The target is a Sel1 repeat family protein from an Alphaproteobacteria bacterium. Its site is mostly helical, with hydrophobic patches set among charged side chains.

Target sequence: MHGKCLRRRRRRSRTGVGAHPAGKRGHMDIQAIHDHAVQVLAGKVPGTDRSAARALFAENAARGHVGSMVFLGIVLLDGVHGPQDIPAGVVWVRKAADAGHSEGEFLLGMCLAEGTGMERDLEQAIVWLRRAADKGHEEASFIFAELARRGHSDI

The starting design is a 71-residue minibinder that meets this site with two helices.

Starting sequence: MRWIVRRVLSFYRYVIEAVILRLARFLRRMRRSGSDSEEDFEDLFEEMEEFMNQAERIVRRMLQTTEPFRR

Folding the sequences together gives this model.
């Protein structure tokens, strides 16, 4: 008589929800919001200006969506459909990189290599580019290899 | 549109530097050995072909990933 442990499916030692257990409809699927913001940015949502994508990415990034941090960082760094804000862009790129997102790691590496919004630091740039490359980021792999070769092999 | 141009140009800067460095190393090797064997030229050709194929794949991927920022 072992009983069916399945009747205890709700017996969780944890709360079962993240930092926001509100349960309201306004707590929408964070990935779905990101995907919509990408469509807005691409001009694929009729009646919605592309500049609206920035606010959607910002809201999502503030909720911890790392992919949205990447997109927000890019649009801020390059002034895509809105004003350029390099200091703010670097903040979001660093957050994405610290979270281990390969595009974020690549972008931070490039900021360090070129001195964008921070003091140029090729040694640190190589570290971040290597992390992105190890995750399969092809552009990072190429640039890491070339920067490392230049720094070490003065043949 | 500005972002894609900047990213592609930045990447091509690294490609050009890499080509120059590979050619310079090849020429230095030829001067030191005094050799210009067919195998040496074939090795250079293969290395450059693989390098350019990698660069082409990366640029193609860049153009695909920049679509949301351009349309």
């Amino acid at each position: 008589m072992h009983g069916k442990c399945l009747r205890r499916r709700r017996r969780r030692s944890r709360t079962g929800v993240g930092a926001h257990p509100a349960g309201k409809r306004g707590h929408m699927d964070i990935q779905a919001i990101h995907d919509h913001a990408v469509q807005v940015l691409a001009g694929k949502v009729p009646g919605t200006d592309r500049s609206a994508a920035r606010a959607l990415f910002a809201e999502n990034a503030a909720r911890g969506h790392v992919g949205s941090m990447v997109f927000l960082g890019i649009v801020l760094l390059d002034g895509v459909h809105g004003p350029q804000d390099i200091p703010a862009g670097v903040v979001w790129v660093r957050k994405a990189a610290d979270a281990g997102h390969s595009e974020g790691e690549f972008l931070l590496g490039m900021c360090l290599a070129e001195g964008t919004g921070m003091e140029r630091d090729l040694e640190q740039a190589i570290v971040w580019l290597r992390r992105a490359a190890d995750k399969g980021h092809e552009e990072a792999s190429f640039i890491f290899a070339e920067l490392a070769r230049r720094g070490h092999s003065d043949i | 549109m500005r972002w894609i141009v900047r990213r592609v140009l930045s990447f091509y800067r690294y490609v050009i530097e890499a080509v120059i460095l590979r050619l310079a190393r090849f020429l230095r090797r030829m001067r030191r050995s005094g050799s210009d064997s067919e195998e040496d030229f074939e090795d250079l050709f293969e290395e450059m072909e693989e390098f350019m194929n990698q660069a082409e794949r990366i640029v193609r991927r860049m153009l695909q990933t920049t679509e949301p920022f351009r349309r």

All structures and outcomes here are computed rather than measured, so read every effect on binding as a prediction. Each round mutates the incumbent, the best design so far.

Round 1. Is the R7L, Y14H variant a weaker or stronger partner for the target?

Result: Apparently neither, by prediction, so the starting design stays. Binder Arg7 bridges to target Glu103 and Glu139 and rests on Phe106, whereas Leu7 lies against target Met110, and binder Trp3 and Ile4 gain backbone hydrogen bonds to target Asp78. Binder His14 keeps target Ile143 but loses the tyrosine's contacts with Met110 and Leu147. Gains and losses may cancel.

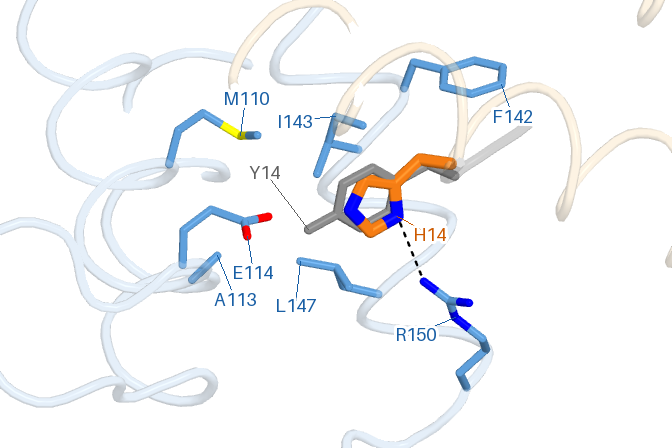
Y14H near target Met110, Ile143 and Leu147, with the old side chain gray, the new one orange and target residues blue. Only one of the repeated predictions is pictured each time, with dashes for its possible hydrogen bonds; the text follows the consensus of the predictions, so the two can differ.

Round 2. Does I58M with F69Q reduce binding to the target?

Result: Yes, predicted binding falls sharply. In the incumbent, Ile58 touches target Glu138, Glu139 and Phe142, while binder Phe69 nestles among target Leu41, Phe71, Ile74, Val75 and Val80. The variant cannot be placed reliably. Polar glutamine seems ill suited to that greasy patch, though methionine may contribute.

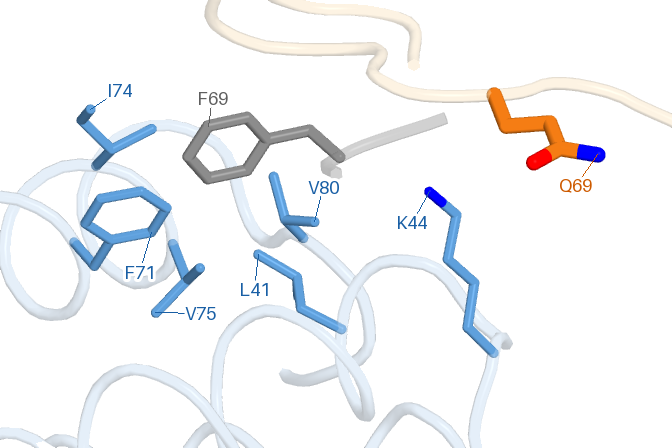
F69Q, laid onto the incumbent's pose, among target Leu41, Phe71, Ile74 and Val75.

Round 3. Assuming the R7E, E17K variant were built, would it beat the incumbent at binding the target?

Result: Probably not; it is predicted to fall far short. Both mutations reverse a charge in a salt bridge: binder Arg7 pairs with target Glu103 and Glu139, and binder Glu17 with target Arg150. Repulsion is a plausible cause, although no dependable complex emerges to show it.

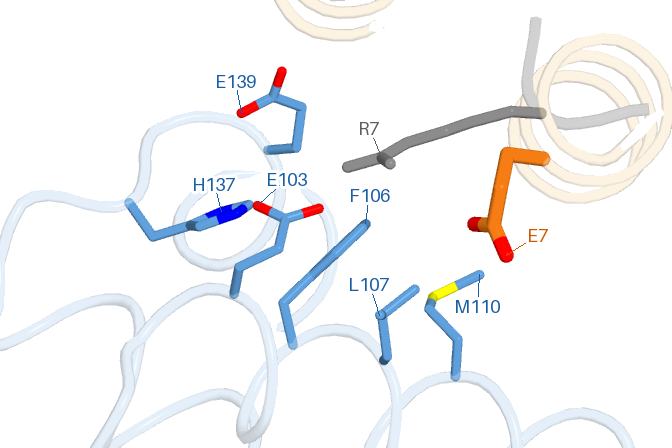
R7E beside target Glu103, Phe106 and Glu139.

Round 4. Is the F11V, R71E variant a weaker or stronger partner?

Result: Weaker, the prediction suggests. Binder Phe11 covers target Glu139 and Phe142, and the binder's terminal Arg71 leans on target Arg50, adding a backbone hydrogen bond. The new contacts are uncertain, but valine may be too small to replace the ring.

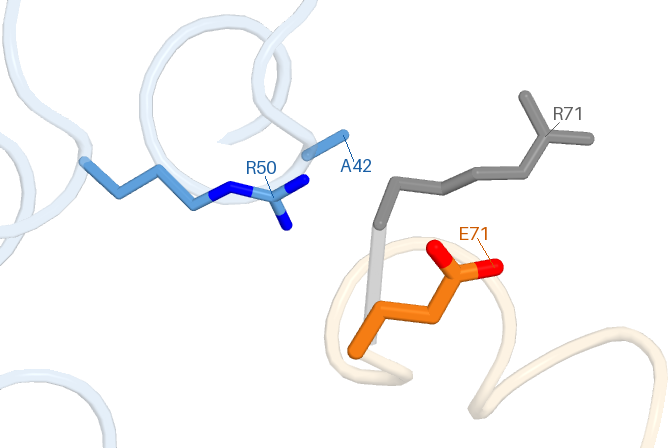
R71E, overlaid on the incumbent's pose, near target Ala42 and Arg50.

Round 5. Does R7Q with R22K reduce binding?

Result: Yes, it reduces predicted binding. Glutamine cannot make the salt bridges of binder Arg7, and lysine has less reach than binder Arg22, which pairs with target Glu146. Either could matter, as the variant's position on the target is unresolved.

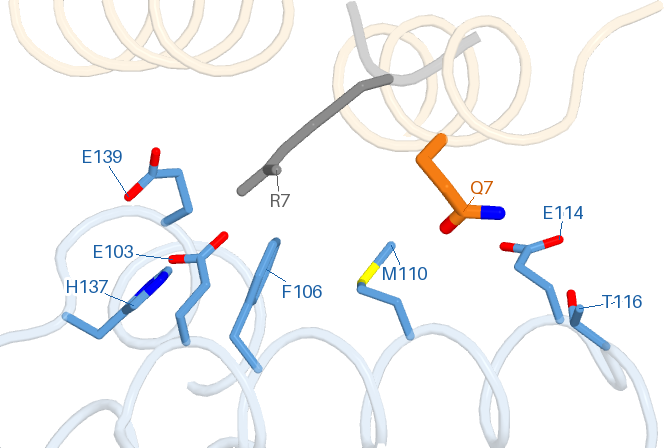
R7Q with target Glu103, Phe106 and Glu139.

Round 6. If the R61Y, R71W variant were built, would it beat the incumbent?

Result: Probably not; they are expected to be even, and the incumbent stays. Binder Arg61 only grazes target Glu138, and tyrosine finds no lasting partner. Binder Trp71 still rests on target Arg50, without the hydrogen bond. Elsewhere, binder Arg13 gains a salt bridge to target Glu114 while binder Phe69 loses target Val75, perhaps a balanced trade.

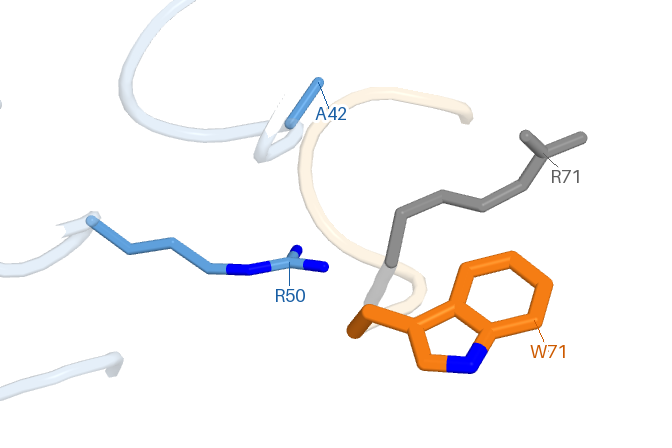
R71W next to target Ala42 and Arg50.

Round 7. Is the R7L, Q54N variant a weaker or stronger partner?

Result: Stronger, it appears from the prediction, and it becomes the incumbent. Binder Leu7 gives up the arginine's salt bridges and settles on hydrophobic target Phe106 and Met110. Binder Trp3 and Ile4 again gain backbone hydrogen bonds to target Asp78. Binder position 54 only brushes target Phe142 before and after, so leucine is the likelier contributor, though it is not tested alone.

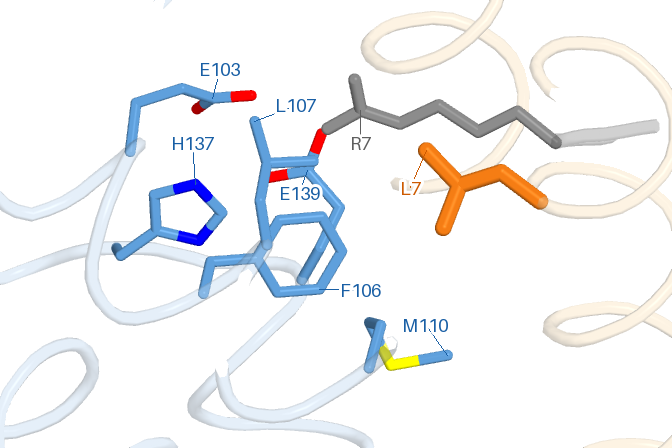
R7L among target Glu103, Phe106, Met110 and Glu139.

Round 8. Does A18N with A55V reduce binding?

Result: Yes, the predicted loss is large. Binder Ala18 sits against target Glu146, and binder Ala55 against target Phe142. Larger side chains may crowd these close approaches, though the variant yields no trustworthy arrangement to inspect.

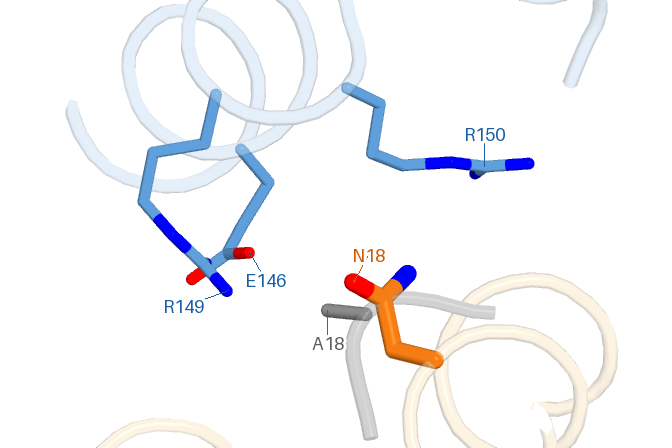
A18N facing target Glu146, Arg149 and Arg150.

Round 9. Would the R2K, R57K variant, once built, beat the incumbent?

Result: Probably not; it is expected to fall short. Binder Lys57 preserves the salt bridge to target Glu138. Binder Lys2 still touches target Asp78 but loses the arginine's salt bridge there and its contact with target Val80. Keeping the charge alone seems insufficient at position 2.

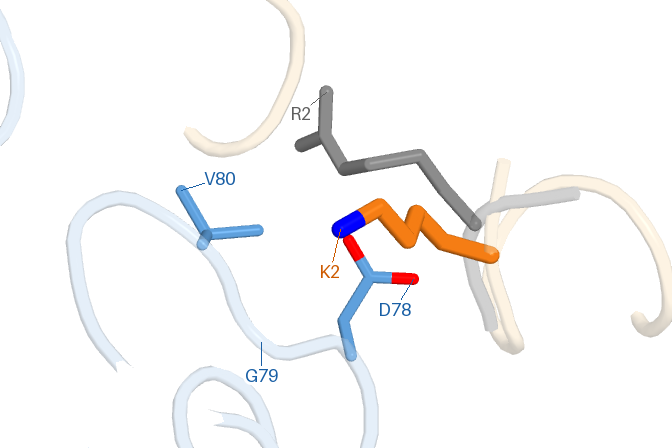
R2K near target Asp78 and Val80.

Round 10. Is the L7I, R70F variant a weaker or stronger partner?

Result: Weaker, as modelled. Binder Ile7 keeps target Met110 but loses Phe106, perhaps because isoleucine branches closer to the backbone than leucine. Binder Arg70 only skims target Arg50, and phenylalanine finds no steady contact. A new salt bridge from binder Arg61 to target Glu139 apparently does not compensate.

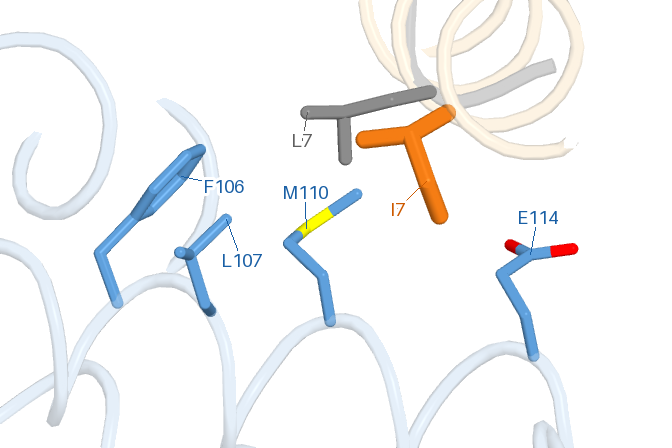
L7I beside target Phe106 and Met110.

Round 11. Does Y14V with P68F reduce binding?

Result: No, it increases predicted binding, and both mutations carry forward. Where binder Pro68 touches target Leu41, Phe68 also reaches target Ala42 and Phe71. Binder Val14 exchanges the tyrosine's contacts with target Ile143 and Leu147 for Glu146, and binder Phe69 picks up target Val80. Fuller coverage of the hydrophobic patch may explain the gain, but either mutation could contribute.

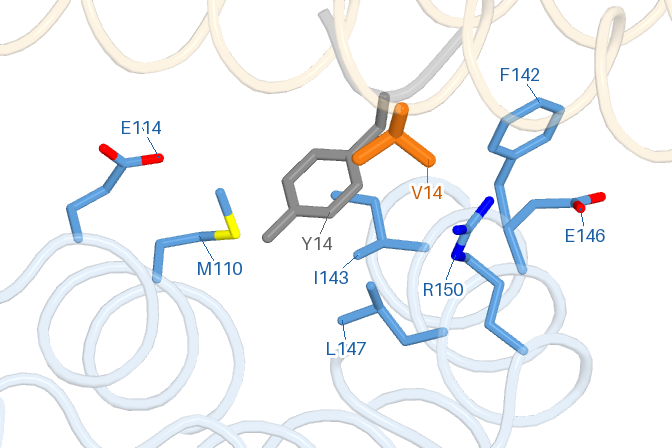
Y14V among target Ile143, Glu146 and Leu147.

Round 12. Assuming the R2T, R71P variant were built, would it beat the incumbent?

Result: Probably not; it is predicted to trail by a wide margin. Binder Thr2 replaces the salt bridge to target Asp78 with a hydrogen bond. Binder Pro71 loses the backbone hydrogen bond that Arg71 now makes to target His81, and binder Phe69 slips off target Val80. Both ends of the binder may be loosened, despite some new contacts nearby.

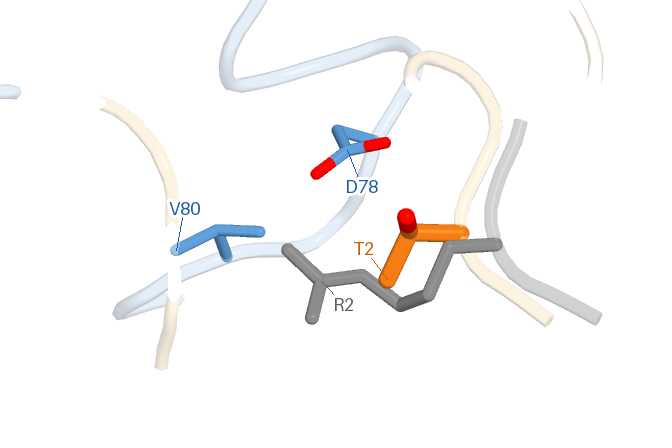
R2T with target Asp78 and Val80.

Round 13. Is the E17V, A18L variant a weaker or stronger partner?

Result: Much weaker, by prediction. Binder Glu17 hardly reaches target Arg150, and Val17 meets target Glu146 instead. Binder Leu18, though larger than alanine, makes only glancing contact with that glutamate, and binder Arg22 loses its salt bridge to it. As in round 8, bulk at position 18 may displace the helix.

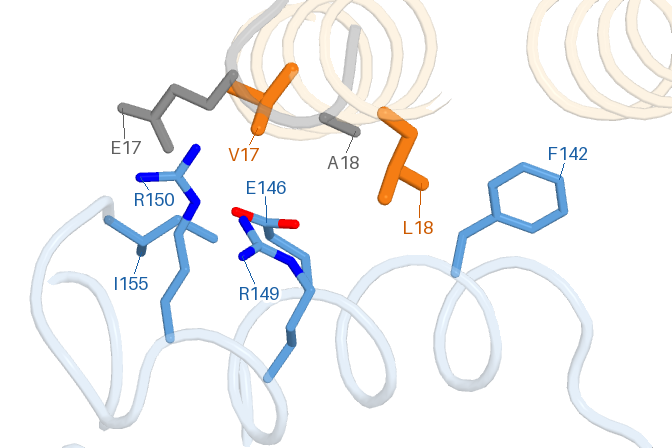
E17V and A18L opposite target Phe142, Glu146 and Arg150.

Round 14. Does L7W with F51M reduce binding?

Result: Yes, computed binding drops steeply. Binder Trp7 touches target Phe106 as well as Met110, the leucine's current partner. Binder Met51 retains target Phe142 but loses Glu146. These modest contact changes do not explain so large a drop.

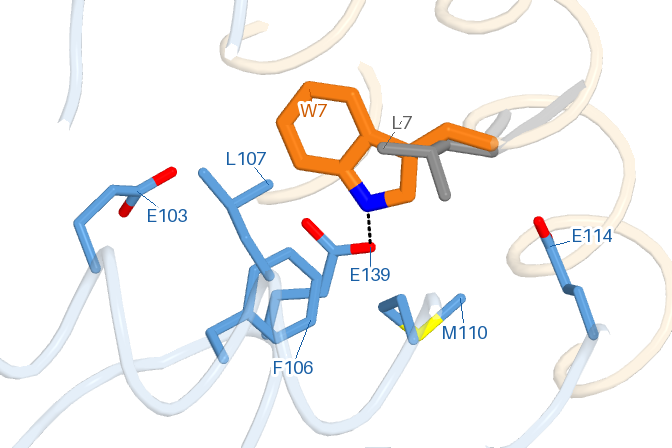
L7W near target Phe106, Leu107 and Met110.

Round 15. If built, would the R61Q, M62S variant beat the incumbent?

Result: Probably not; it is expected to fall far short. Binder Arg61 now forms salt bridges with target Glu138 and Glu139, while glutamine offers only a hydrogen bond to Glu138. Binder Ser62 largely gives up the methionine's packing against target Glu139. This acidic edge seems to favor long side chains.

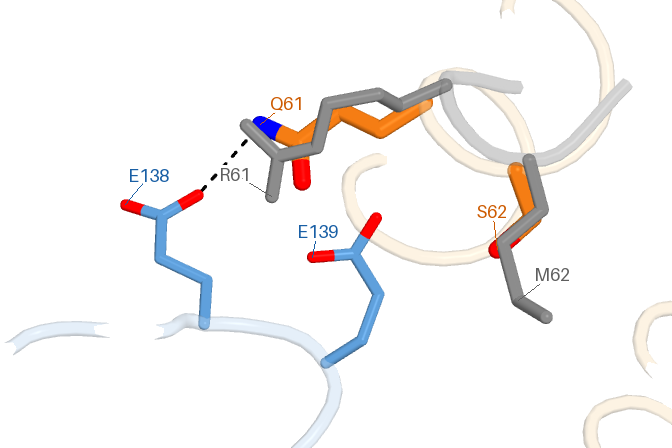
R61Q and M62S beside target Glu138 and Glu139.

Round 16. Is the W3F, F51L variant a weaker or stronger partner?

Result: Stronger, as modelled, making it the new incumbent. Binder Phe3 keeps the tryptophan's packing with target Leu77, Asp78, Leu107 and Thr116, loses its hydrogen bond to Thr116 and adds Cys111, so the smaller ring may fit better. Binder Leu51 keeps target Phe142 but not Glu146, while binder Val14 gains target Phe142 and Ile143. The two mutations' contributions cannot be separated.

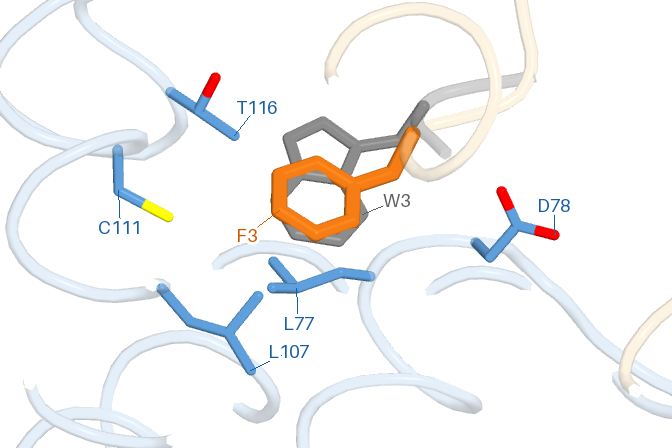
W3F among target Leu77, Asp78, Leu107, Cys111 and Thr116.

Round 17. Does R22V with F68Y reduce binding?

Result: Yes, it lowers predicted binding. Binder Val22 loses the arginine's salt bridge to target Glu146 and its contact with target Arg149. Binder Tyr68 keeps target Val38 and Ala42 but loses Leu41 and Phe71, possibly because its hydroxyl suits this nonpolar surface poorly.

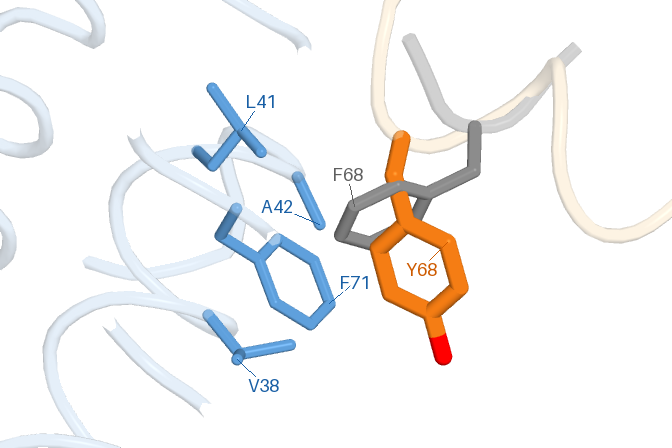
F68Y against target Val38, Leu41, Ala42 and Phe71.

Round 18. Assuming the I4T, I58V variant were built, would it beat the incumbent?

Result: Probably not; they are predicted to be even, so neither mutation is kept. Binder Thr4 trades contact with target Ile74 for another hydrogen bond to target Asp78. Binder Val58 loses target Glu138 but still touches Glu139 and Phe142, which may be enough.

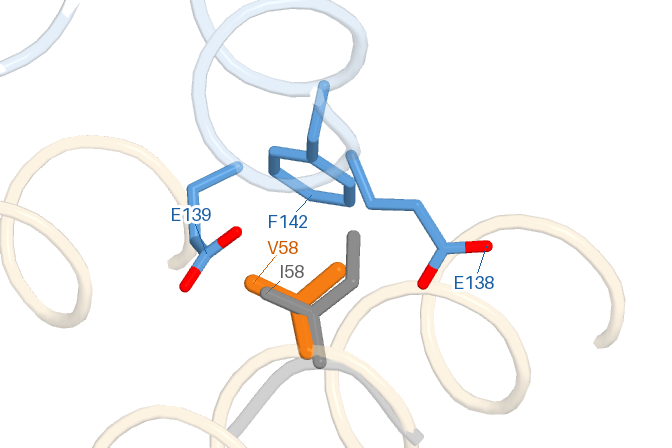
I58V near target Glu138, Glu139 and Phe142.

The best design overall comes from round 16. It carries W3F, R7L, Y14V, F51L, Q54N and P68F, and is predicted to bind far better than the start, with a confidently modelled interface.

Final sequence: MRFIVRLVLSFYRVVIEAVILRLARFLRRMRRSGSDSEEDFEDLFEEMEELMNNAERIVRRMLQTTEFFRR

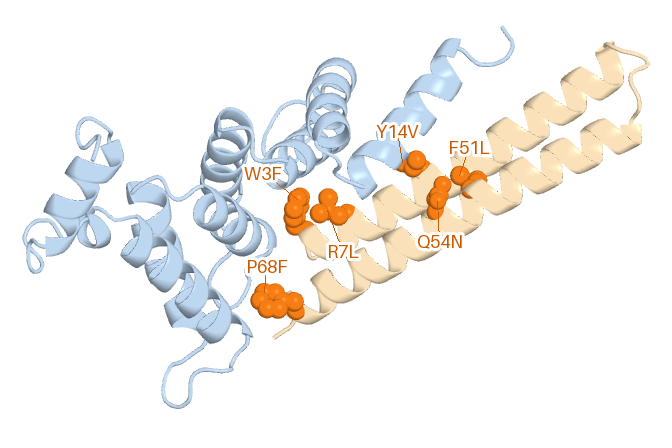
The final complex, with the target pale blue, the binder pale orange and side chains that differ from the start as orange spheres.

Because mutations come in pairs, each position's preference is an inference, but the predictions favor well-fitted hydrophobic side chains in three places. Binder Phe3 sits among target Leu77, Leu107 and Cys111, with binder Leu7 nearby on target Met110. Binder Phe11, Val14, Val15, Leu51 and Ile58 surround target Phe142, with valine apparently tolerated at 58. Binder Phe68 and Phe69 cover the patch around target Leu41 and Phe71.

Around these patches, the predictions favor arginines facing acids: binder Arg2 with target Asp78, binder Arg22 with target Glu146, and binder Arg61 with target Glu138. They also favor keeping binder Met62 and the backbone hydrogen bonds from binder positions 3 and 4 to target Asp78. On the binder, they argue against enlarging Ala18 or Ala55, adding polar groups at 68 or 69, shortening those arginines, and placing a polar, beta-branched or very bulky side chain at position 7.